Antibody Fv variants against a Clostridioides difficile 3H domain-containing protein

A loop tyrosine was the most distinctive residue of the site examined on the target, a 3H domain-containing protein from Clostridioides difficile. The binder was an antibody Fv, and both of its chains, VH and VL, met this aromatic ring. All structures and binding effects described here were computed, not measured.

Target sequence: MRARGFEIIATPQGYIIYNQPYFTKQIKCKNHKDSKEIYDELKIIVDLGGIIKDVIVNHPTYGQITAELNIYSKMDIDNFMKKVETNEFKQLSVLTECSHIHTIEAIKEETIEAIVKELKDNGILS

Starting design: VH: QVQLKESGPGLVAPSQSLSITCTVSGFSLTSYGVNWVRQPPGKGLEWLGMILPLGFTGYNSALKSRLSISKDNSKSQVFLKMNSLHTDDTARYYCAREDGTIFAYWGQGTTLTVSS VL: DIQMTQSPASLSASVGETVTITCRASGNIDGKLAWYQQKQGKSPQLLVYYASTLADGVPSRFSGSGSGTQYSLKINSLQPEDFGSYYCQHIIRAPWTFGGGTKLEIK

Backbone model:
Amino acid sequence: MRARGFEIIATPQGYIIYNQPYFTKQIKCKNHKDSKEIYDELKIIVDLGGIIKDVIVNHPTYGQITAELNIYSKMDIDNFMKKVETNEFKQLSVLTECSHIHTIEAIKEETIEAIVKELKDNGILS
Amino acid sequence: QVQLKESGPGLVAPSQSLSITCTVSGFSLTSYGVNWVRQPPGKGLEWLGMILPLGFTGYNSALKSRLSISKDNSKSQVFLKMNSLHTDDTARYYCAREDGTIFAYWGQGTTLTVSS
Amino acid sequence: DIQMTQSPASLSASVGETVTITCRASGNIDGKLAWYQQKQGKSPQLLVYYASTLADGVPSRFSGSGSGTQYSLKINSLQPEDFGSYYCQHIIRAPWTFGGGTKLEIK
Repeated sequence: MRARGFEIIATPQGYIIYNQPYFTKQIKCKNHKDSKEIYDELKIIVDLGGIIKDVIVNHPTYGQITAELNIYSKMDIDNFMKKVETNEFKQLSVLTECSHIHTIEAIKEETIEAIVKELKDNGILS
Repeated sequence: QVQLKESGPGLVAPSQSLSITCTVSGFSLTSYGVNWVRQPPGKGLEWLGMILPLGFTGYNSALKSRLSISKDNSKSQVFLKMNSLHTDDTARYYCAREDGTIFAYWGQGTTLTVSS
Repeated sequence: DIQMTQSPASLSASVGETVTITCRASGNIDGKLAWYQQKQGKSPQLLVYYASTLADGVPSRFSGSGSGTQYSLKINSLQPEDFGSYYCQHIIRAPWTFGGGTKLEIK
């Protein structure tokens, strides 16, 4: 028990204590043709029980840039997609022009394995 | 009239953490990125990192493990956090608005001294 | 990462003289270079961007030039207010590195 490092995470089913090791993996994904492909990628991960912590891009102008996402649910996906679709800033197109990396987390290692397999089967992994 | 203003603690002990706030006015953080630059006494300018309108961040690779940049768009504030301070981190810290890679508007800067 | 080498590190000149400050990039930056002036105790101020475009309000006695890896800032007919430090910065891609600076002293 890391008493000072223990966190309580609210979930739809109640509270969990963040003292379980989370399984974490960085996955590299192909660039997308449009926002629908972005949505489909995020949905695969979330539907299988993954948490999307961030997106990391090696941008030709801005170098390695990272955005914290913390996407746990379909509602989080929908909120993220609104930002992507407003097109307020041209860096948003980074996901359609560049390959990118997601850091994903899950409570079970099997969940990580299932996510990787499903993304591979759908031709999303690069 | 675009303005940026840095505020910070002034004096911090080694191994502690720094938090500096850049308060902006005359533009929206959803439209322009902000960069952090520091200048040790009598020395040149060093780019530290940036936060872009959608919240993407990028960092100087030499400092990346110790830096965190975040913002609150509704408060028009950008935050620079630096952990594990050394005396070599003594400098004047600036925030600057990015206009298509160009740093056209700078804050006045705030001085941080790291001393035992 | 692209490094900028700026010279000279310091320079003394009289009012009315013409001076040139140079910057060399470690790789091609395709004209994507900015120049800043910093007066003592003040924030940097943009003078030139894209190698040769003067920022708004900058006197025409300032001019930038160069291409590829070699760039220069020229100040014609120095005025007392030109005293201070000058920095180049490439703006082609992050990380945004600066030259080491040139301290211009009027003598």

Residues are numbered sequentially along each chain, not by an antibody scheme. Binder residues carry the prefix VH or VL, and all others belong to the target.

In the starting model, target Tyr62 lay among VH Met50, VH Leu52, VH Glu98, VL Ala94 and VL Trp96, and was hydrogen-bonded to the glutamate. CDR-L3 also contacted the adjacent Thr61. In CDR-H2, VH Thr57 paired with the backbone of target Thr66, while VH Phe56 rested on a largely nonpolar surface formed by strand and helix residues. Each variant was built from and compared with the working design, meaning the best one up to that point.

1. Replacement of VL alanine 94 to serine, in CDR-L3, had a neutral predicted effect. Like alanine, serine lay against target Tyr62 and made a main-chain hydrogen bond with Thr61. Elsewhere, VH Leu54 gained contact with Lys83. A bond between backbones needs no particular side chain, which may be why these small residues were interchangeable. Alanine was retained.

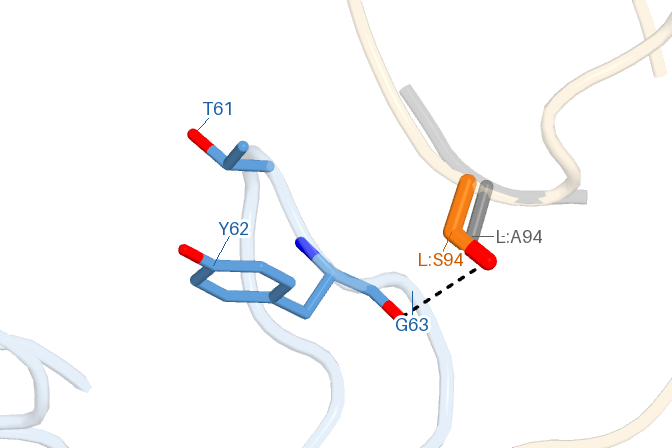
VL alanine 94 to serine beside target Thr61, Tyr62 and Gly63, with the old side chain in gray, the new one in orange and target residues in blue. Here and below, any dashes link polar atoms that lie close in one sampled model; the text counts only contacts that most of the models share.

2. The variant with VH serine 31 to phenylalanine, in CDR-H1, ranked about level with the working design. Serine had only grazed target Phe89, whereas the new ring packed against it. Pairing aromatic rings can bury nonpolar surface, but here the added contact brought no evident advantage, and the replacement was not kept.

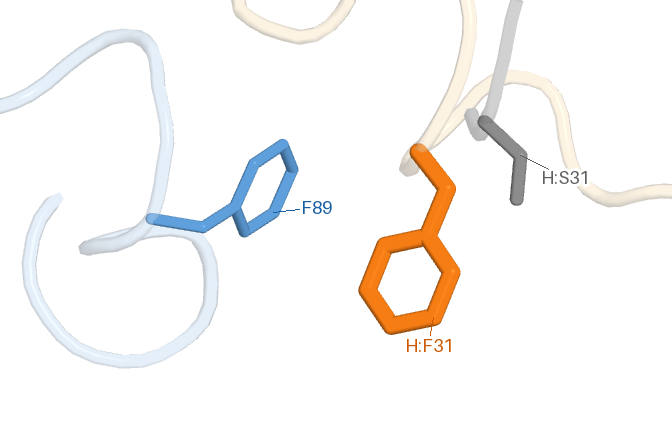
VH serine 31 to phenylalanine, shown with target Phe89.

3. Together, VH serine 31 to histidine, VL isoleucine 92 to arginine and VL alanine 94 to leucine had a negative predicted effect. Beforehand, VH Ser31 and VL Ile92 had made marginal contact with target Phe89 and Thr61, respectively, while VL Ala94 had bonded to the Thr61 backbone and lain against Tyr62. The variant could not be placed reliably on the target, so its contacts were unknown. Leucine may have crowded a space that accepted alanine and serine, but no replacement could be singled out. None was adopted.

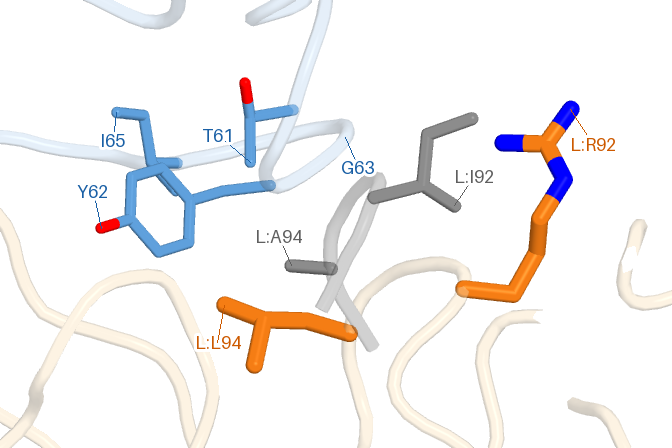
VL alanine 94 to leucine and VL isoleucine 92 to arginine, with target Thr61, Tyr62, Gly63 and Ile65.

4. With VH phenylalanine 56 to tyrosine, in CDR-H2, the design ranked worse. Phenylalanine had rested on target Val55, Ile65, Thr66, Ala67 and Val94, and no dependable model of the complex emerged for tyrosine. The two differ only by a hydroxyl, so a plausible inference was that this mostly hydrophobic patch lacked either room or a hydrogen-bond partner for that group. Phenylalanine stayed.

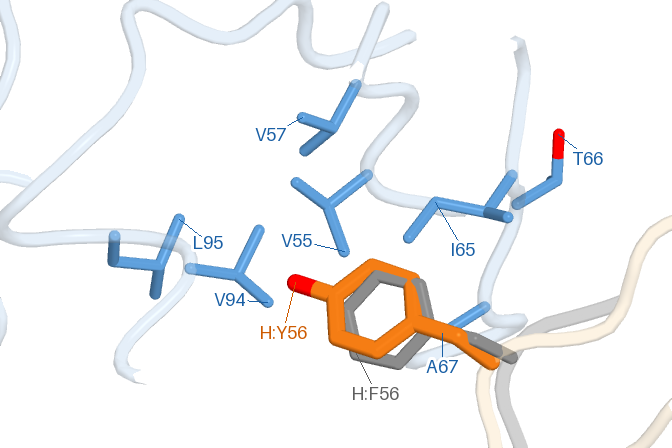
VH phenylalanine 56 to tyrosine among target Val55, Val57, Ile65, Thr66, Ala67, Val94 and Leu95.

5. For VH proline 53 to glycine, also in CDR-H2, the predicted effect was positive. Proline had packed against target Phe89. Glycine made no persistent contact, but the neighboring VH Leu54 now reached that ring. Proline restricts backbone geometry and glycine frees it, so the loop may have settled more comfortably against the target. This variant became the working design.

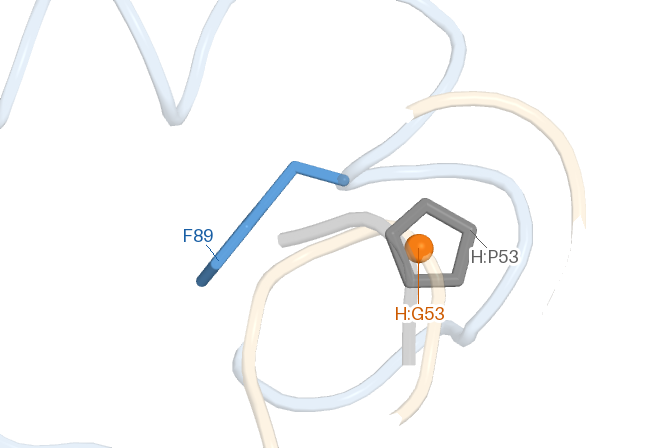
VH proline 53 to glycine, shown with target Phe89.

6. Changing VH threonine 30 to alanine, in CDR-H1, left the ranking essentially unchanged. Threonine had brushed target Glu88, and alanine brushed both Glu88 and Phe89. The threonine hydroxyl therefore seemed to contribute little in this setting. The working design kept threonine.

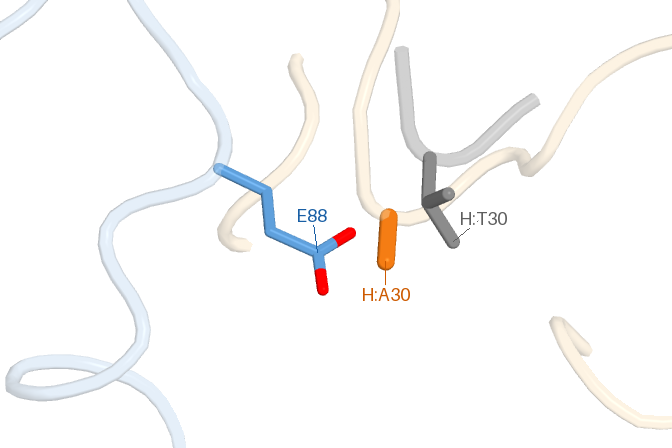
VH threonine 30 to alanine, shown with target Glu88.

7. A variant combining VH threonine 30 to lysine, VH serine 31 to arginine and VH leucine 52 to arginine ranked far worse. The original CDR-H1 residues had lightly touched target Glu88, and VH Leu52 in CDR-H2 had packed against Tyr62 and Leu92. The variant's position on the target was too uncertain to assign contacts. Although basic side chains might seem suited to a nearby glutamate, this set clustered positive charges and put one in place of a hydrophobic contact. Either feature could have been responsible, and the set was discarded.

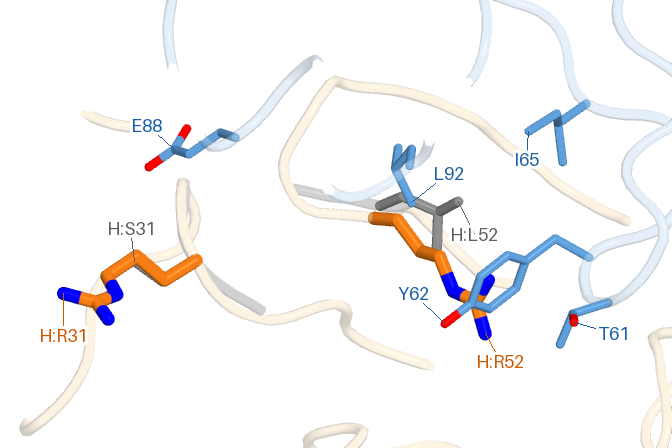
VH leucine 52 to arginine and VH serine 31 to arginine, overlaid on the earlier design's pose with target Thr61, Tyr62, Ile65, Glu88 and Leu92.

8. The combination of VH glycine 58 to proline, VL alanine 94 to threonine and VL tryptophan 96 to leucine had a strongly negative predicted effect. In CDR-H2, glycine had skimmed target Gln64 and Ile65, whereas proline skimmed Tyr62. In CDR-L3, threonine preserved the alanine's contacts, but leucine did not maintain the tryptophan's packing against Tyr62. The Fv shifted, bringing VH Thr30 against Glu88 and VH Thr101 against Tyr62. Meanwhile, VH Phe56 lost Val55 and Val94, and VH Thr57 lost its backbone pairing with Thr66. Proline may have distorted the adjacent backbone, and losing the aromatic ring may have added to the cost, but these effects were not separated. The working design was unchanged.

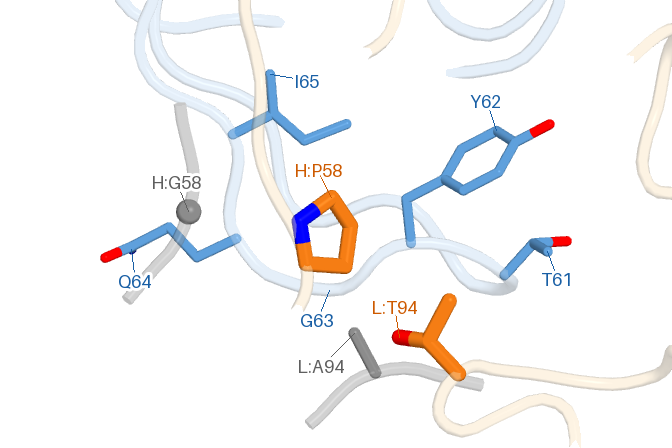
VL alanine 94 to threonine and VH glycine 58 to proline, with target residues Thr61 through Ile65.

9. With VH serine 31 to alanine, VH glycine 100 to aspartate and VL isoleucine 92 to tyrosine, the design ranked better. Alanine gave up the serine's faint contact with target Glu88. In CDR-H3, aspartate just reached Tyr62, where glycine had made no lasting contact. The new tyrosine, like the isoleucine before it, only grazed Thr61, although VL Trp96 now packed against that residue. These small changes did not clearly explain the gain or identify its source. All three replacements were carried forward.

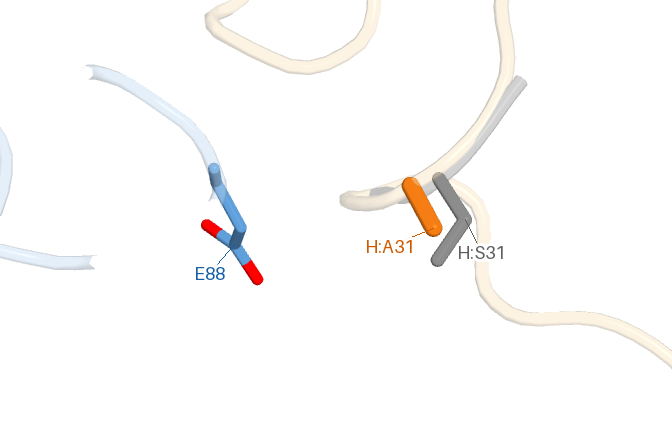
VH serine 31 to alanine, shown with target Glu88.

10. The predicted effect of VL tryptophan 96 to aspartate, in CDR-L3, was negative. The indole ring had covered target Thr61 and Tyr62, while aspartate had no stable contact with the target. A short, charged side chain was probably a poor substitute for a broad packing surface, and tryptophan was retained.

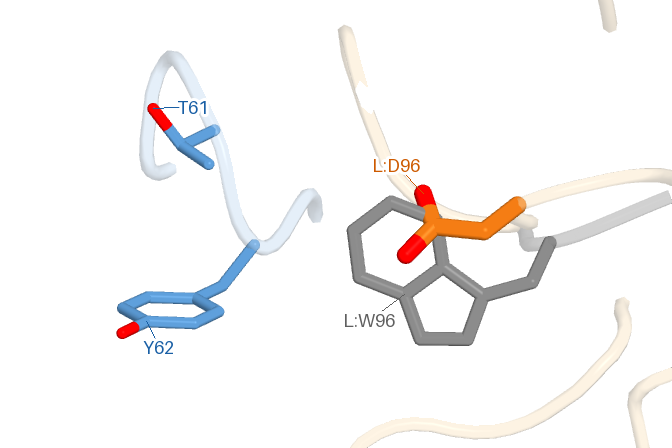
VL tryptophan 96 to aspartate beside target Thr61 and Tyr62.

11. At the same position, VL tryptophan 96 to phenylalanine ranked about the same as the working design. Phenylalanine maintained the packing against target Thr61 and Tyr62, though a hydrogen bond between VH Thr30 and Glu88 was lost elsewhere. Since neither leucine nor aspartate had held contact from this position, the result suggested that an aromatic ring mattered more than the indole specifically. Tryptophan remained in place.

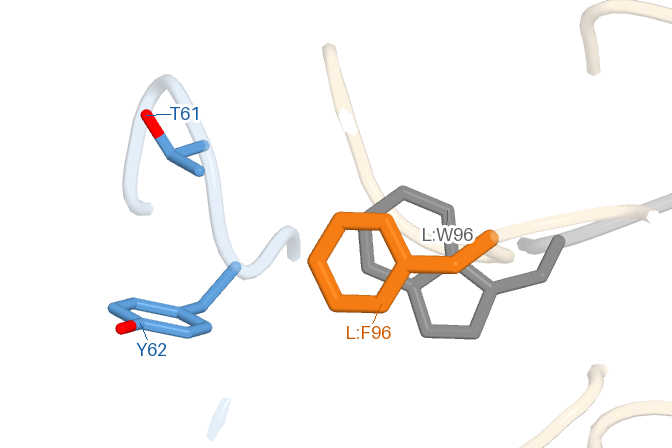
VL tryptophan 96 to phenylalanine beside target Thr61 and Tyr62.

12. Replacement of VH glycine 55 to asparagine, in CDR-H2, had a positive predicted effect. Both residues made only glancing contact with target Thr66 and Ala67, and the gains appeared elsewhere. VH Thr30 formed a main-chain hydrogen bond with Phe89, VH Phe56 packed against Leu92, and VH Asp100 hydrogen-bonded to Gln91. Asparagine tolerates some turn conformations typical of glycine while being less flexible, so it may have steadied the loop and adjusted how the Fv sat. The variant became the working design.

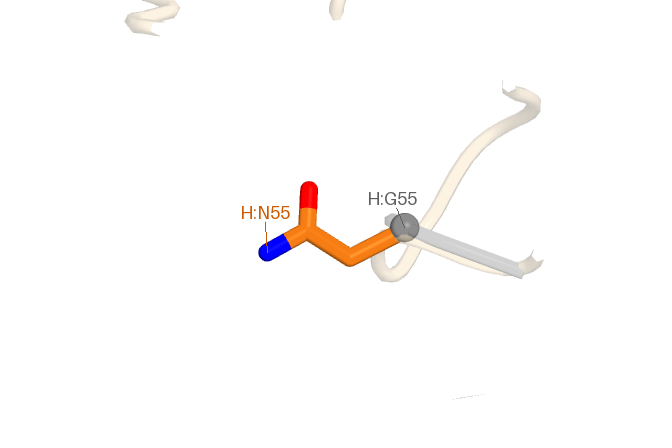
VH glycine 55 to asparagine, with no target residue near enough to be drawn.

13. For VL tyrosine 92 to lysine, in CDR-L3, the predicted effect was neutral. Tyrosine had lightly touched target Pro60 and Thr61, and lysine lightly touched Thr61 alone. Acceptance of such different side chains was consistent with a position on the rim of the interface. Tyrosine was kept.

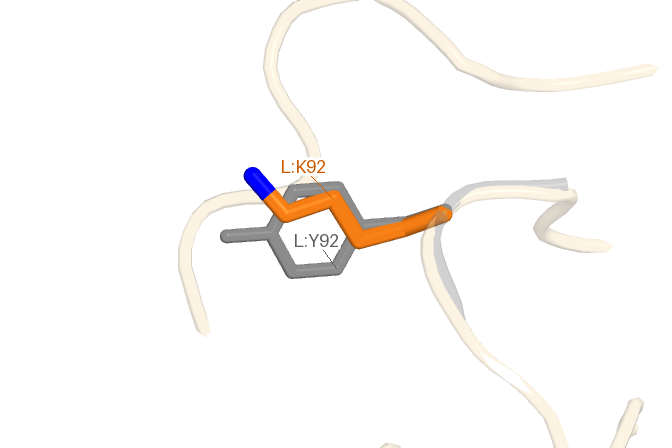
VL tyrosine 92 to lysine, with no target residue near enough to be drawn.

14. The variant carrying VH asparagine 55 to isoleucine ranked worse. Isoleucine packed against target Ala67, which asparagine had only brushed. New packing also appeared between VH Thr30 and Glu88, and from VH Leu54 and VH Phe56 to Gln91. However, VH Phe56 lost Leu92, and VH Asp100 lost its hydrogen bond to Gln91. Beta-branched isoleucine disfavors turn geometries open to glycine and asparagine, so it may have reshaped CDR-H2 and traded useful contacts for less useful ones. Asparagine was retained.

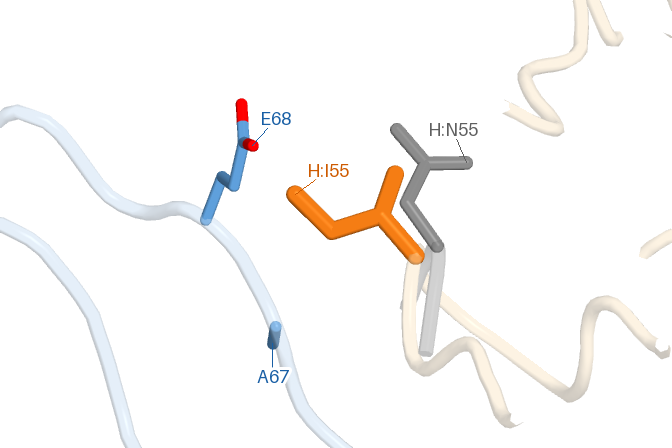
VH asparagine 55 to isoleucine, with target Ala67 and Glu68.

15. Introduced together, VH threonine 30 to asparagine, VH methionine 50 to valine and VH glutamate 98 to tyrosine had a negative predicted effect. In CDR-H1, hydrogen bonds to target Glu88 and the Phe89 backbone gave way to a slight touch on Glu88. In CDR-H2, the shorter valine lost the methionine's contact with Tyr62. In CDR-H3, tyrosine still packed against Tyr62 but lacked the glutamate's hydrogen bond. Contacts of VH Phe56 with Leu92, VH Asp100 with Gln91 and VL Arg93 with Thr61 also disappeared. Each replacement removed an interaction, so any could have contributed, and none was adopted.

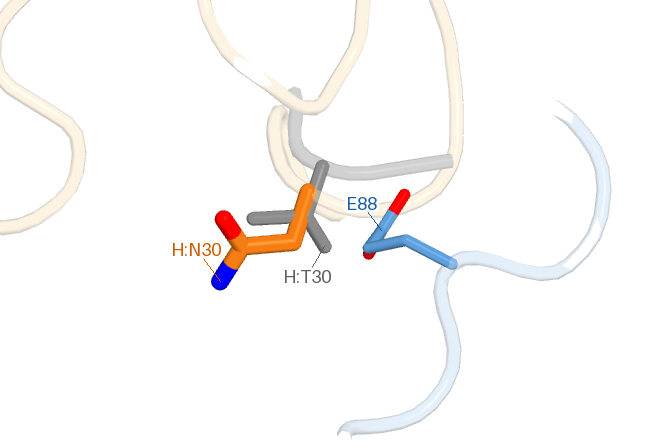
VH threonine 30 to asparagine, shown with target Glu88.

The best design overall was variant 12, which ranked far better than the start and had a confidently predicted interface. It carried VH serine 31 to alanine, VH proline 53 to glycine, VH glycine 55 to asparagine, VH glycine 100 to aspartate and VL isoleucine 92 to tyrosine.

Final design: VH: QVQLKESGPGLVAPSQSLSITCTVSGFSLTAYGVNWVRQPPGKGLEWLGMILGLNFTGYNSALKSRLSISKDNSKSQVFLKMNSLHTDDTARYYCAREDDTIFAYWGQGTTLTVSS VL: DIQMTQSPASLSASVGETVTITCRASGNIDGKLAWYQQKQGKSPQLLVYYASTLADGVPSRFSGSGSGTQYSLKINSLQPEDFGSYYCQHIYRAPWTFGGGTKLEIK

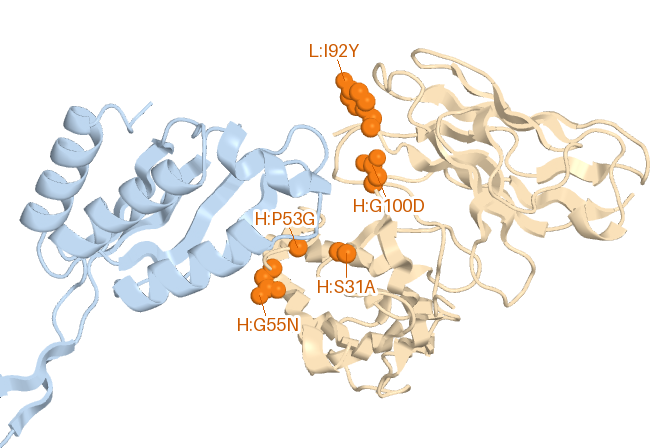
The whole final complex, with the target in pale blue, the binder in pale orange and side chains that differ from the start as orange spheres.

Overall, the predictions favored a binder that enclosed target Tyr62. The best design did so with hydrophobic side chains at VH 50 and VH 52, a hydrogen-bonding glutamate at VH 98, a small residue at VL 94 and an aromatic ring at VL 96, while VL Arg93 lay against Pro60 and Thr61. The other anchor was VH Phe56, set among target Val55, Val57, Ile65, Leu92 and Leu95, next to the backbone pairing of VH Thr57 with Thr66. VH Leu54 added packing against Lys83, Val84 and Asn87, and VH Thr30 and VH Asp100 supplied further hydrogen bonds.

The predictions also favored glycine at VH 53 and asparagine at VH 55, apparently for the loop shape they allowed, since neither made much direct contact. They disfavored tyrosine at VH 56, isoleucine at VH 55 and aspartate at VL 96. Less certainly, because the evidence came from combined replacements, they argued against clustered positive charge in CDR-H1 and CDR-H2, proline at VH 58 and the loss of contacts around target Tyr62.